Mutating a minibinder against dUTP diphosphatase

The target was dUTP diphosphatase from the Patescibacteria group.

Target sequence: MRKTLKIVRVRESVPMPKYDLEGDAGFGLFVGERIVLAPMERAAINTGYKMEIPKGCVGIIYERSGLSFKHGIITYGNVVDSGYRGEMRVGVLNLGKEPYVFEPGHKVAQMIIHSYEEVKFKEVKDGGLSISARGERGFGSTGK

Starting binder: MTDEELRAALRAEARAEAAAVDLDDESGLGFPQSGIGDPEDEDKGNRFILSKLARLIKRAKSDEMREHFIELMARFLREIGQ

In silico complex, binder last:
């Protein structure tokens, strides 16, 4: 059953989110207000959305390609817990040498809603774990 | 130390940070929305940005991309060291 994401648009400059193509994992987040980001400056890009991420889910913001390589823009603040009720923002830092302009209505990032399992912890004694084919082997190890 | 010497040292530090990256280790994957602009979370935000830059350097597909991200990381290291 498809989960519902409740959304409030707090800025008229942004559209309702959509999955652009059938089967897309993510939907666009847009710049809600124009910001000029000077070299070495940090800012929060307000997207104009407030969202209720469904319980058992987390929102992960993925940056658009080209921001870091072409423009030196590093993004952060990518985790949106289901309890967060603030306006969605994209933290940005300009490590480039030129000002960068974020224009309203342009896509700045995309969000994917990920399901996760909350677990109960049960402590066991050594030898209480089941046997597996992988065992104690990890990447680059020979294993047992 | 001259500006040229400082830049070279910070670029060397950036290369060392990238060399230590384990791309299969995804610990420290995120930085929450609530931390953006919060002074109490500035150190955590800086560590996240450093980690992201180091991974960009290690994953770079060309020498041009790698040098670009090394320079960005050197600029960031200089900024936060002040």
């Amino acid at each position: 059953m498809r989960k519902t994401l409740k959304i409030v648009r707090v800025r008229e400059s942004v559209p309702m989110p959509k999955y652009d193509l059938e089967g897309d994992a993510g939907f666009g987040l847009f710049v809600g207000e124009r910001i000029v980001l000077a070299p070495m400056e940090r800012a929060a890009i307000n997207t104009g959305y407030k969202m209720e991420i469904p319980k058992g889910c987390v929102g992960i913001i993925y940056e658009r390609s080209g921001l870091s390589f072409k423009h030196g823009i590093i993004t952060y603040g990518n985790v949106v817990d289901s309890g967060y009720r603030g306006e969605m923002r994209v933290g940005v830092l300009n490590l480039g040498k030129e000002p960068y302009v974020f224009e309203p209505g342009h896509k700045v990032a995309q969000m994917i809603i990920h399901s996760y399992e909350e677990v109960k912890f049960k402590e066991v004694k050594d030898g209480g774990l089941s046997i597996s084919a992988r065992g104690e082997r990890g990447f680059g190890s020979t294993g047992k | 130390m001259t500006d040229e010497e400082l830049r070279a040292a910070l670029r060397a530090e950036a290369r060392a940070e990238a060399a230590a990256v384990d791309l299969d280790d995804e610990s420290g994957l995120g930085f929450p929305q609530s931390g953006i602009g919060d002074p109490e979370d500035e150190d955590k935000g800086n560590r996240f940005i450093l980690s992201k830059l180091a991974r960009l350097i290690k994953r770079a597909k060309s020498d041009e991309m790698r040098e670009h991200f090394i320079e960005l990381m050197a600029r960031f290291l200089r900024e936060i060291g002040q």

All structures and binding outcomes here were computed from models, not measured.

The first mutant changed the binder's glycine 35 to glutamate, at a loop position with no steady target contact. Predicted affinity was essentially unchanged. The glutamate found no partner either, and although binder Ile36 gained a backbone hydrogen bond to target Arg89, the starting design remained the baseline.

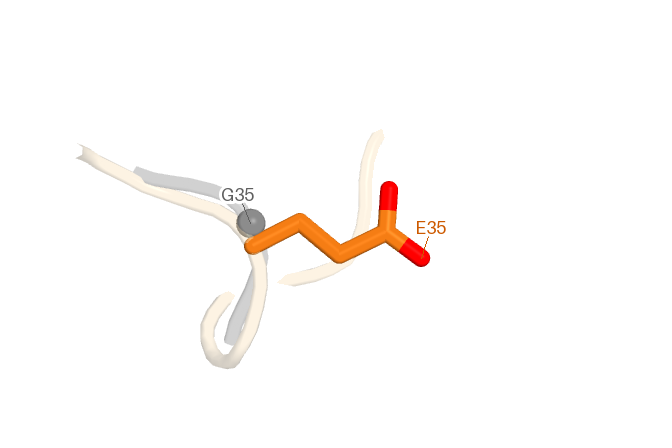
Glycine 35 to glutamate, with no target residue near enough to draw; close-ups show old side chains in gray, new ones in orange and target residues in blue. Here and below, any dashes link polar atoms that lie close in one sampled model; only those that persist from model to model count as bonds in the text.

Glycine 45, in the binder's second helix, also lacked a steady contact. Changing it to phenylalanine was predicted to impair binding severely. The mutant could not be placed reliably on the target, perhaps because there was no room for a ring where glycine had fitted.

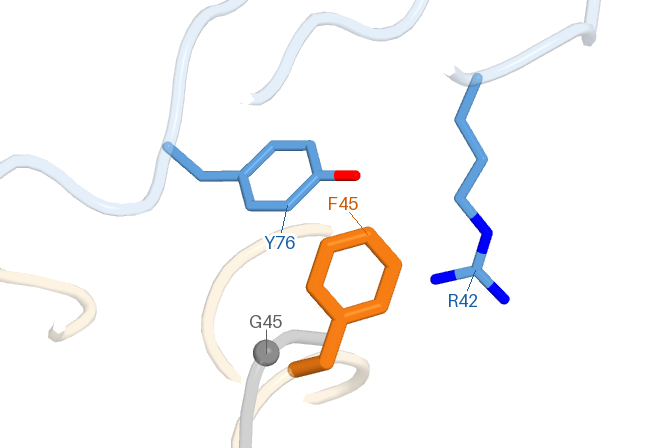
Glycine 45 to phenylalanine, with target Arg42 and Tyr76.

The next mutation took phenylalanine 48, which lay against target Tyr76, to leucine. The modelled interface deteriorated. Leucine still reached Tyr76, but binder Ile36 lost its packing there and binder Lys52 lost a hydrogen bond to target Thr75. The broader aromatic ring probably helped organize this cluster.

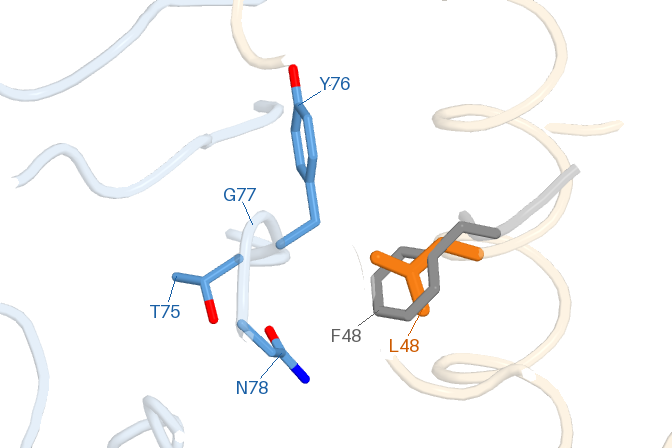
Phenylalanine 48 to leucine, with target Thr75, Tyr76, Gly77 and Asn78.

Arginine 75, in the third helix, was changed to aspartate. It had packed against target Met40 and hydrogen-bonded to the backbone of Leu95 and Gly96, close to the like charge of Lys97. Predicted affinity was lower. Aspartate kept the Met40 contact and formed a salt bridge with Lys97, but it could not donate hydrogen bonds to the backbone. Those bonds apparently mattered more than matching the charges.

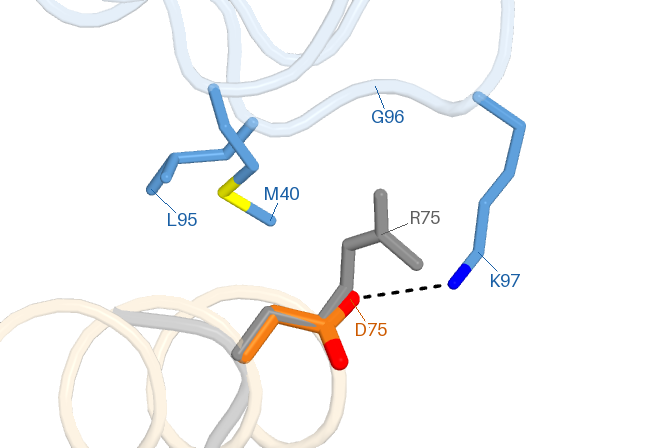
Arginine 75 to aspartate, with target Met40, Leu95, Gly96 and Lys97.

Another mutant changed glutamine 33 to serine. This loop residue had hydrogen-bonded to the backbone of target Gly77, Val79 and Arg89 and packed against Val80, Tyr84 and Arg89. The mutation was predicted to destabilize the complex greatly, and no dependable binding arrangement emerged. Serine was probably too short to reach the partners that held the loop in place.

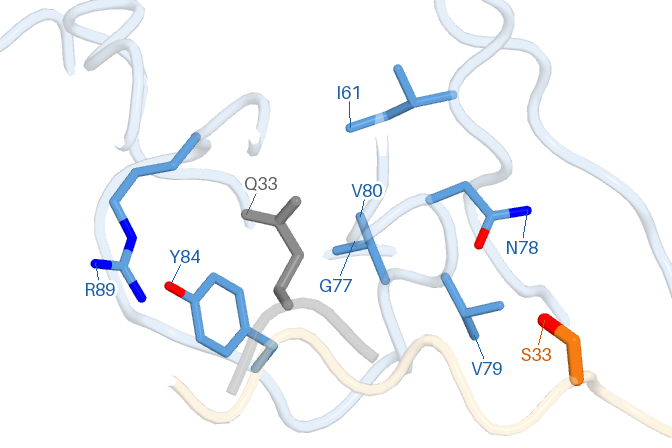
Glutamine 33 to serine, overlaid on the earlier pose, with target Ile61, Gly77 through Val80, Tyr84 and Arg89.

Leucine 56, in the second helix, only grazed target Ser68 and Ile74. Its mutation to lysine was predicted to improve binding. Lysine formed a salt bridge with target Glu63, and binder Ile36 gained a backbone hydrogen bond to target Arg89. That bond had also appeared in the first mutant without benefit, so the charge pair was the likelier cause. This mutant became the baseline.

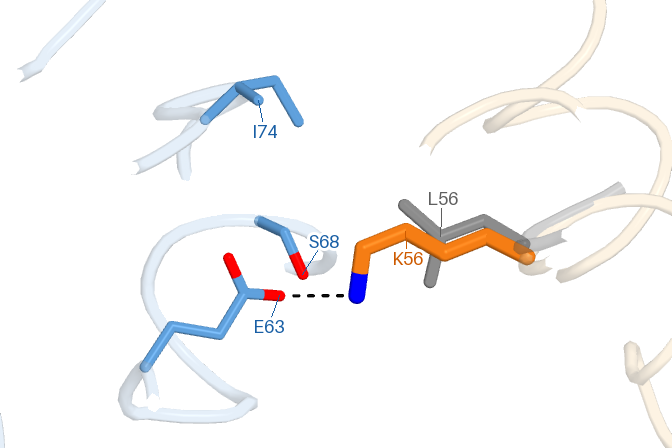
Leucine 56 to lysine, with target Glu63, Ser68 and Ile74.

On that background, serine 51, a helix residue with no lasting target contact, was changed to asparagine. The mutant was about level by the score and was not kept. Asparagine likewise stayed clear of the target, and binder Ile36 lost its backbone bond to target Arg89 at no evident cost.

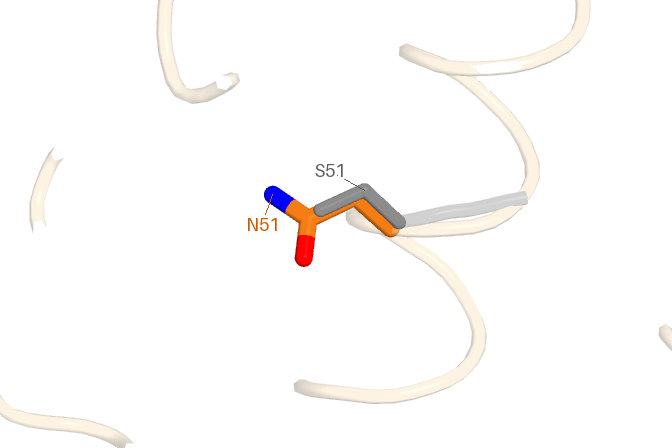
Serine 51 to asparagine, with no target residue close enough to show.

Proline 32, a loop residue in light contact with target Gly77 and Val79, was mutated to tryptophan. Predicted affinity fell, even though tryptophan packed against Val79 and hydrogen-bonded to target Asp81. Proline restricts the backbone, and its value may have lain in shaping the loop between binder Phe31 and Gln33.

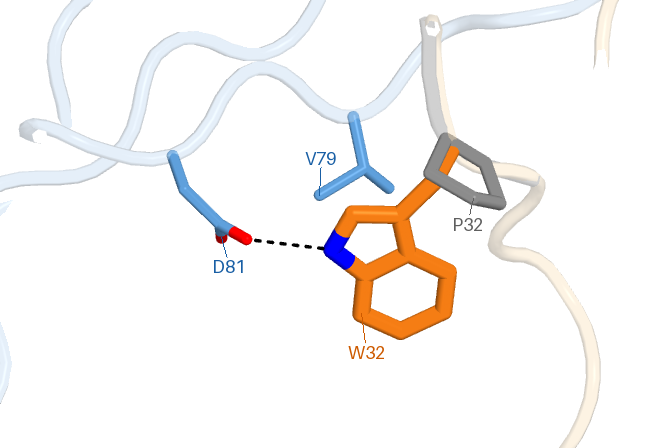
Proline 32 to tryptophan, with target Val79 and Asp81.

In the same loop, glycine 30, which brushed target Asn78 and Val79, was changed to tyrosine. The modelled interface improved. The ring packed against target Ile60 and Val79, probably covering a hydrophobic patch that glycine had left open. The gain came despite binder Gln33 losing its bond to the target's Gly77 backbone and binder Ile36 losing its contacts with target Arg89. The new baseline carried both Tyr30 and Lys56.

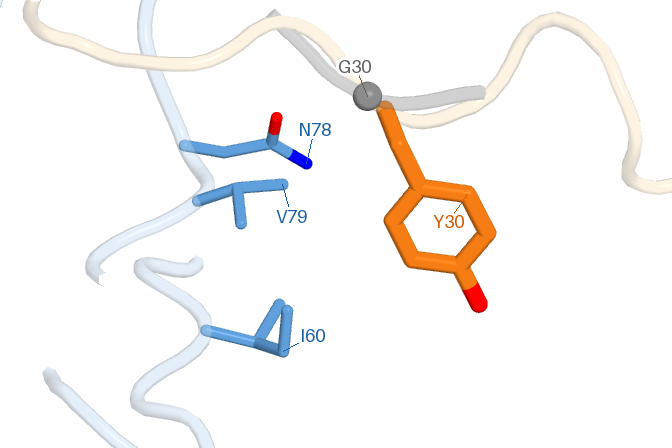
Glycine 30 to tyrosine, with target Ile60, Asn78 and Val79.

Leucine 72 of the third helix rested on target Gly72 and Leu95. The mutant with phenylalanine there was inferior by the score. The ring kept those partners and binder Gln33 regained its bond to target Gly77, but binder His68 lost its hydrogen bonds to the backbone of target Ser68 and Phe69. The extra bulk may have disturbed the seating of the helix.

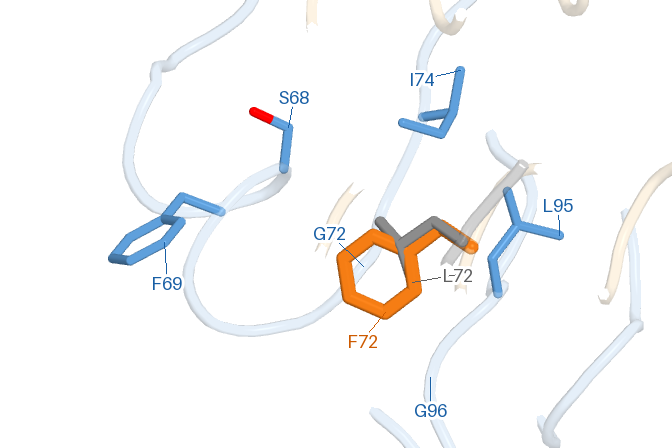
Leucine 72 to phenylalanine, with target Ser68, Phe69, Gly72, Ile74, Leu95 and Gly96.

Histidine 68, which made those backbone bonds and also packed against target Phe69, was next changed to phenylalanine. This was predicted to leave binding much as it was, and the baseline stood. The new ring lay against target Phe69, Lys70 and Gly72, so wider packing may have offset the missing hydrogen bonds.

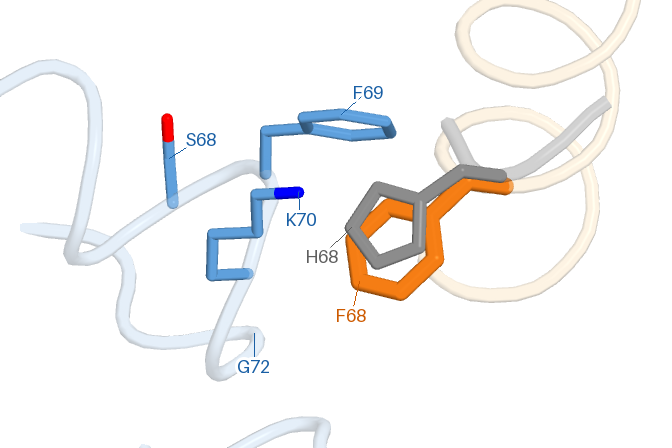
Histidine 68 to phenylalanine, with target Ser68, Phe69, Lys70 and Gly72.

The following mutant changed lysine 52 to arginine. The lysine had formed a salt bridge with target Glu63 and hydrogen bonds with the side chain and backbone of Thr75. Predicted affinity barely moved, and lysine was retained. Arginine only skimmed target Glu63, Thr75 and Asn78, so the contacts did not explain the tolerance, though binder Lys56 may have satisfied Glu63.

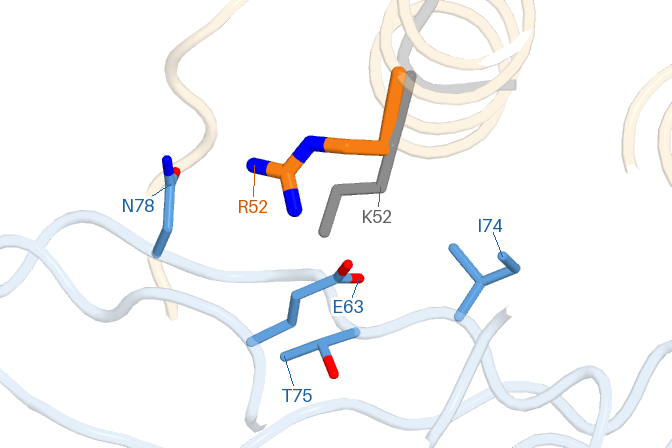
Lysine 52 to arginine, with target Glu63, Ile74, Thr75 and Asn78.

Histidine 68, beside target Ser68 and Phe69, was also mutated to glutamine. The modelled interface held steady, and the baseline was unchanged. Glutamine kept the packing and backbone bond with target Phe69 but not the bond to Ser68, while binder Gln33 recovered its bond to target Gly77. Contact with the target's Phe69 was common to every residue tried here and may have been sufficient.

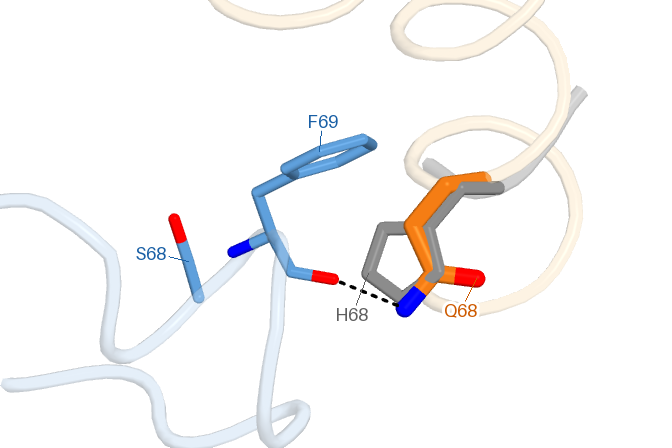
Histidine 68 to glutamine, with target Ser68 and Phe69.

Isoleucine 49, in the second helix, sat against target Tyr76 and Leu93. Changing it to phenylalanine was predicted to destabilize the complex. The ring additionally reached target Arg42 and Ile74, and binder Phe31 and Gln33 gained contacts, but binder Lys52 lost a hydrogen bond to target Thr75. The larger side chain perhaps crowded a site already well filled.

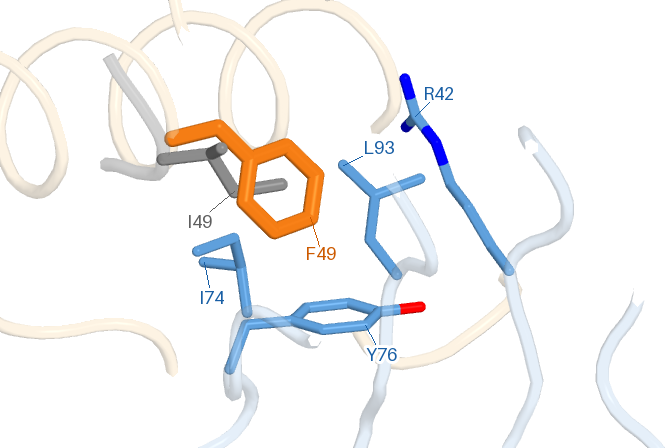
Isoleucine 49 to phenylalanine, with target Arg42, Ile74, Tyr76 and Leu93.

Aspartate 22, a loop residue at the fringe of target Phe139 and Gly140, was changed to tyrosine. Predicted affinity was far lower. Tyrosine made no steady target contact, while binder Phe31, Gln33 and Ile36 each gained interactions, so the contacts left the drop unexplained. Aspartate may have supported the binder's own loop structure.

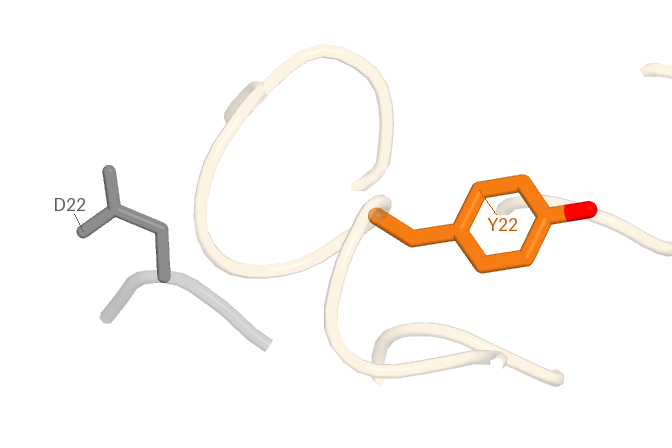
Aspartate 22 to tyrosine, with the old binder overlaid on the new pose and no target residue near enough to draw.

Proline 32, with its slight hold on target Gly77 and Val79, was then changed to leucine. This was predicted to impair binding. Leucine packed against Val79, and binder Phe31 gained contact with target Gly77. As with tryptophan, added packing seemed unable to make up for the loss of proline's backbone constraint.

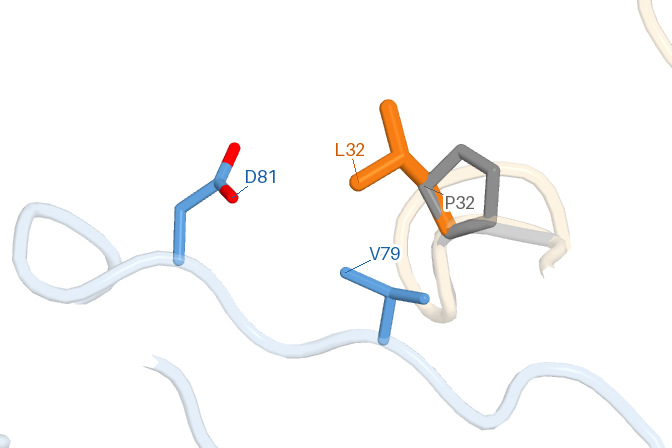
Proline 32 to leucine, with target Val79 and Asp81.

Phenylalanine 76, which packed from the third helix against target Leu93 and Leu95, was mutated to leucine. The mutant was comparable by the score and was not adopted. Leucine kept both partners, suggesting that this patch needed a hydrophobic group but not an aromatic one. Binder Gln33 and Ile36 also regained contacts with target Gly77 and Arg89, respectively.

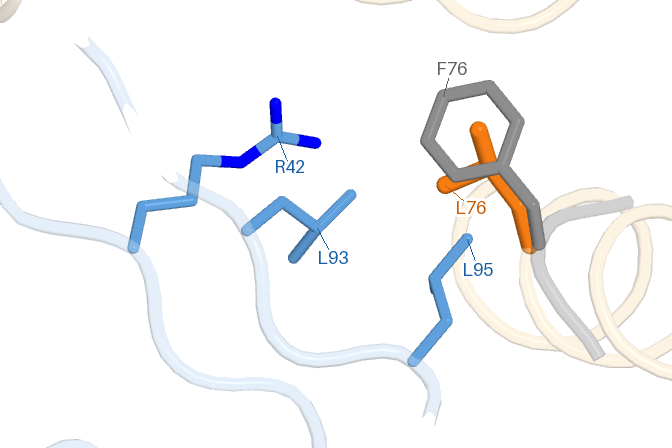
Phenylalanine 76 to leucine, with target Arg42, Leu93 and Leu95.

The best design therefore combined leucine 56 to lysine with glycine 30 to tyrosine. Its predicted affinity was far higher than that of the starting binder, and its interface was modelled with confidence.

Final binder: MTDEELRAALRAEARAEAAAVDLDDESGLYFPQSGIGDPEDEDKGNRFILSKLARKIKRAKSDEMREHFIELMARFLREIGQ

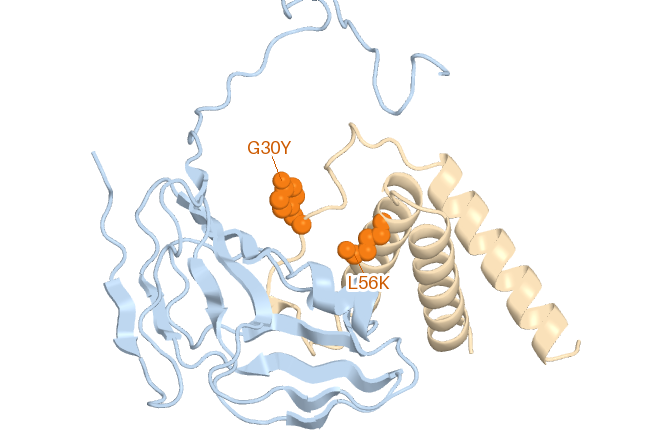
The final complex, with the target in pale blue, the binder in pale orange and the mutated side chains as orange spheres.

The predictions favored a binder loop that paired its backbone with target Asn78 and Val79, with tyrosine at position 30 covering target Ile60 and Val79, proline at 32, and a long, polar glutamine at 33. In the second helix, they favored an aromatic residue at 48 against target Tyr76, the compact isoleucine at 49, and positive side chains at 52 and 56 near target Glu63. In the third, they favored leucine at 72, a hydrophobic residue at 76 over target Leu93 and Leu95, and arginine at 75 reaching the target backbone. Binder position 68 accepted varied side chains against target Phe69, and positions 35 and 51 were indifferent to the changes tried.

The models argued against aromatic bulk at binder positions 22, 45, 49 and 72, against shortening Gln33 or Phe48, against replacing Pro32, and against an aspartate at 75. They rewarded new contacts where a weakly engaged residue could reach a charged partner or hydrophobic patch, provided its backbone role could be spared.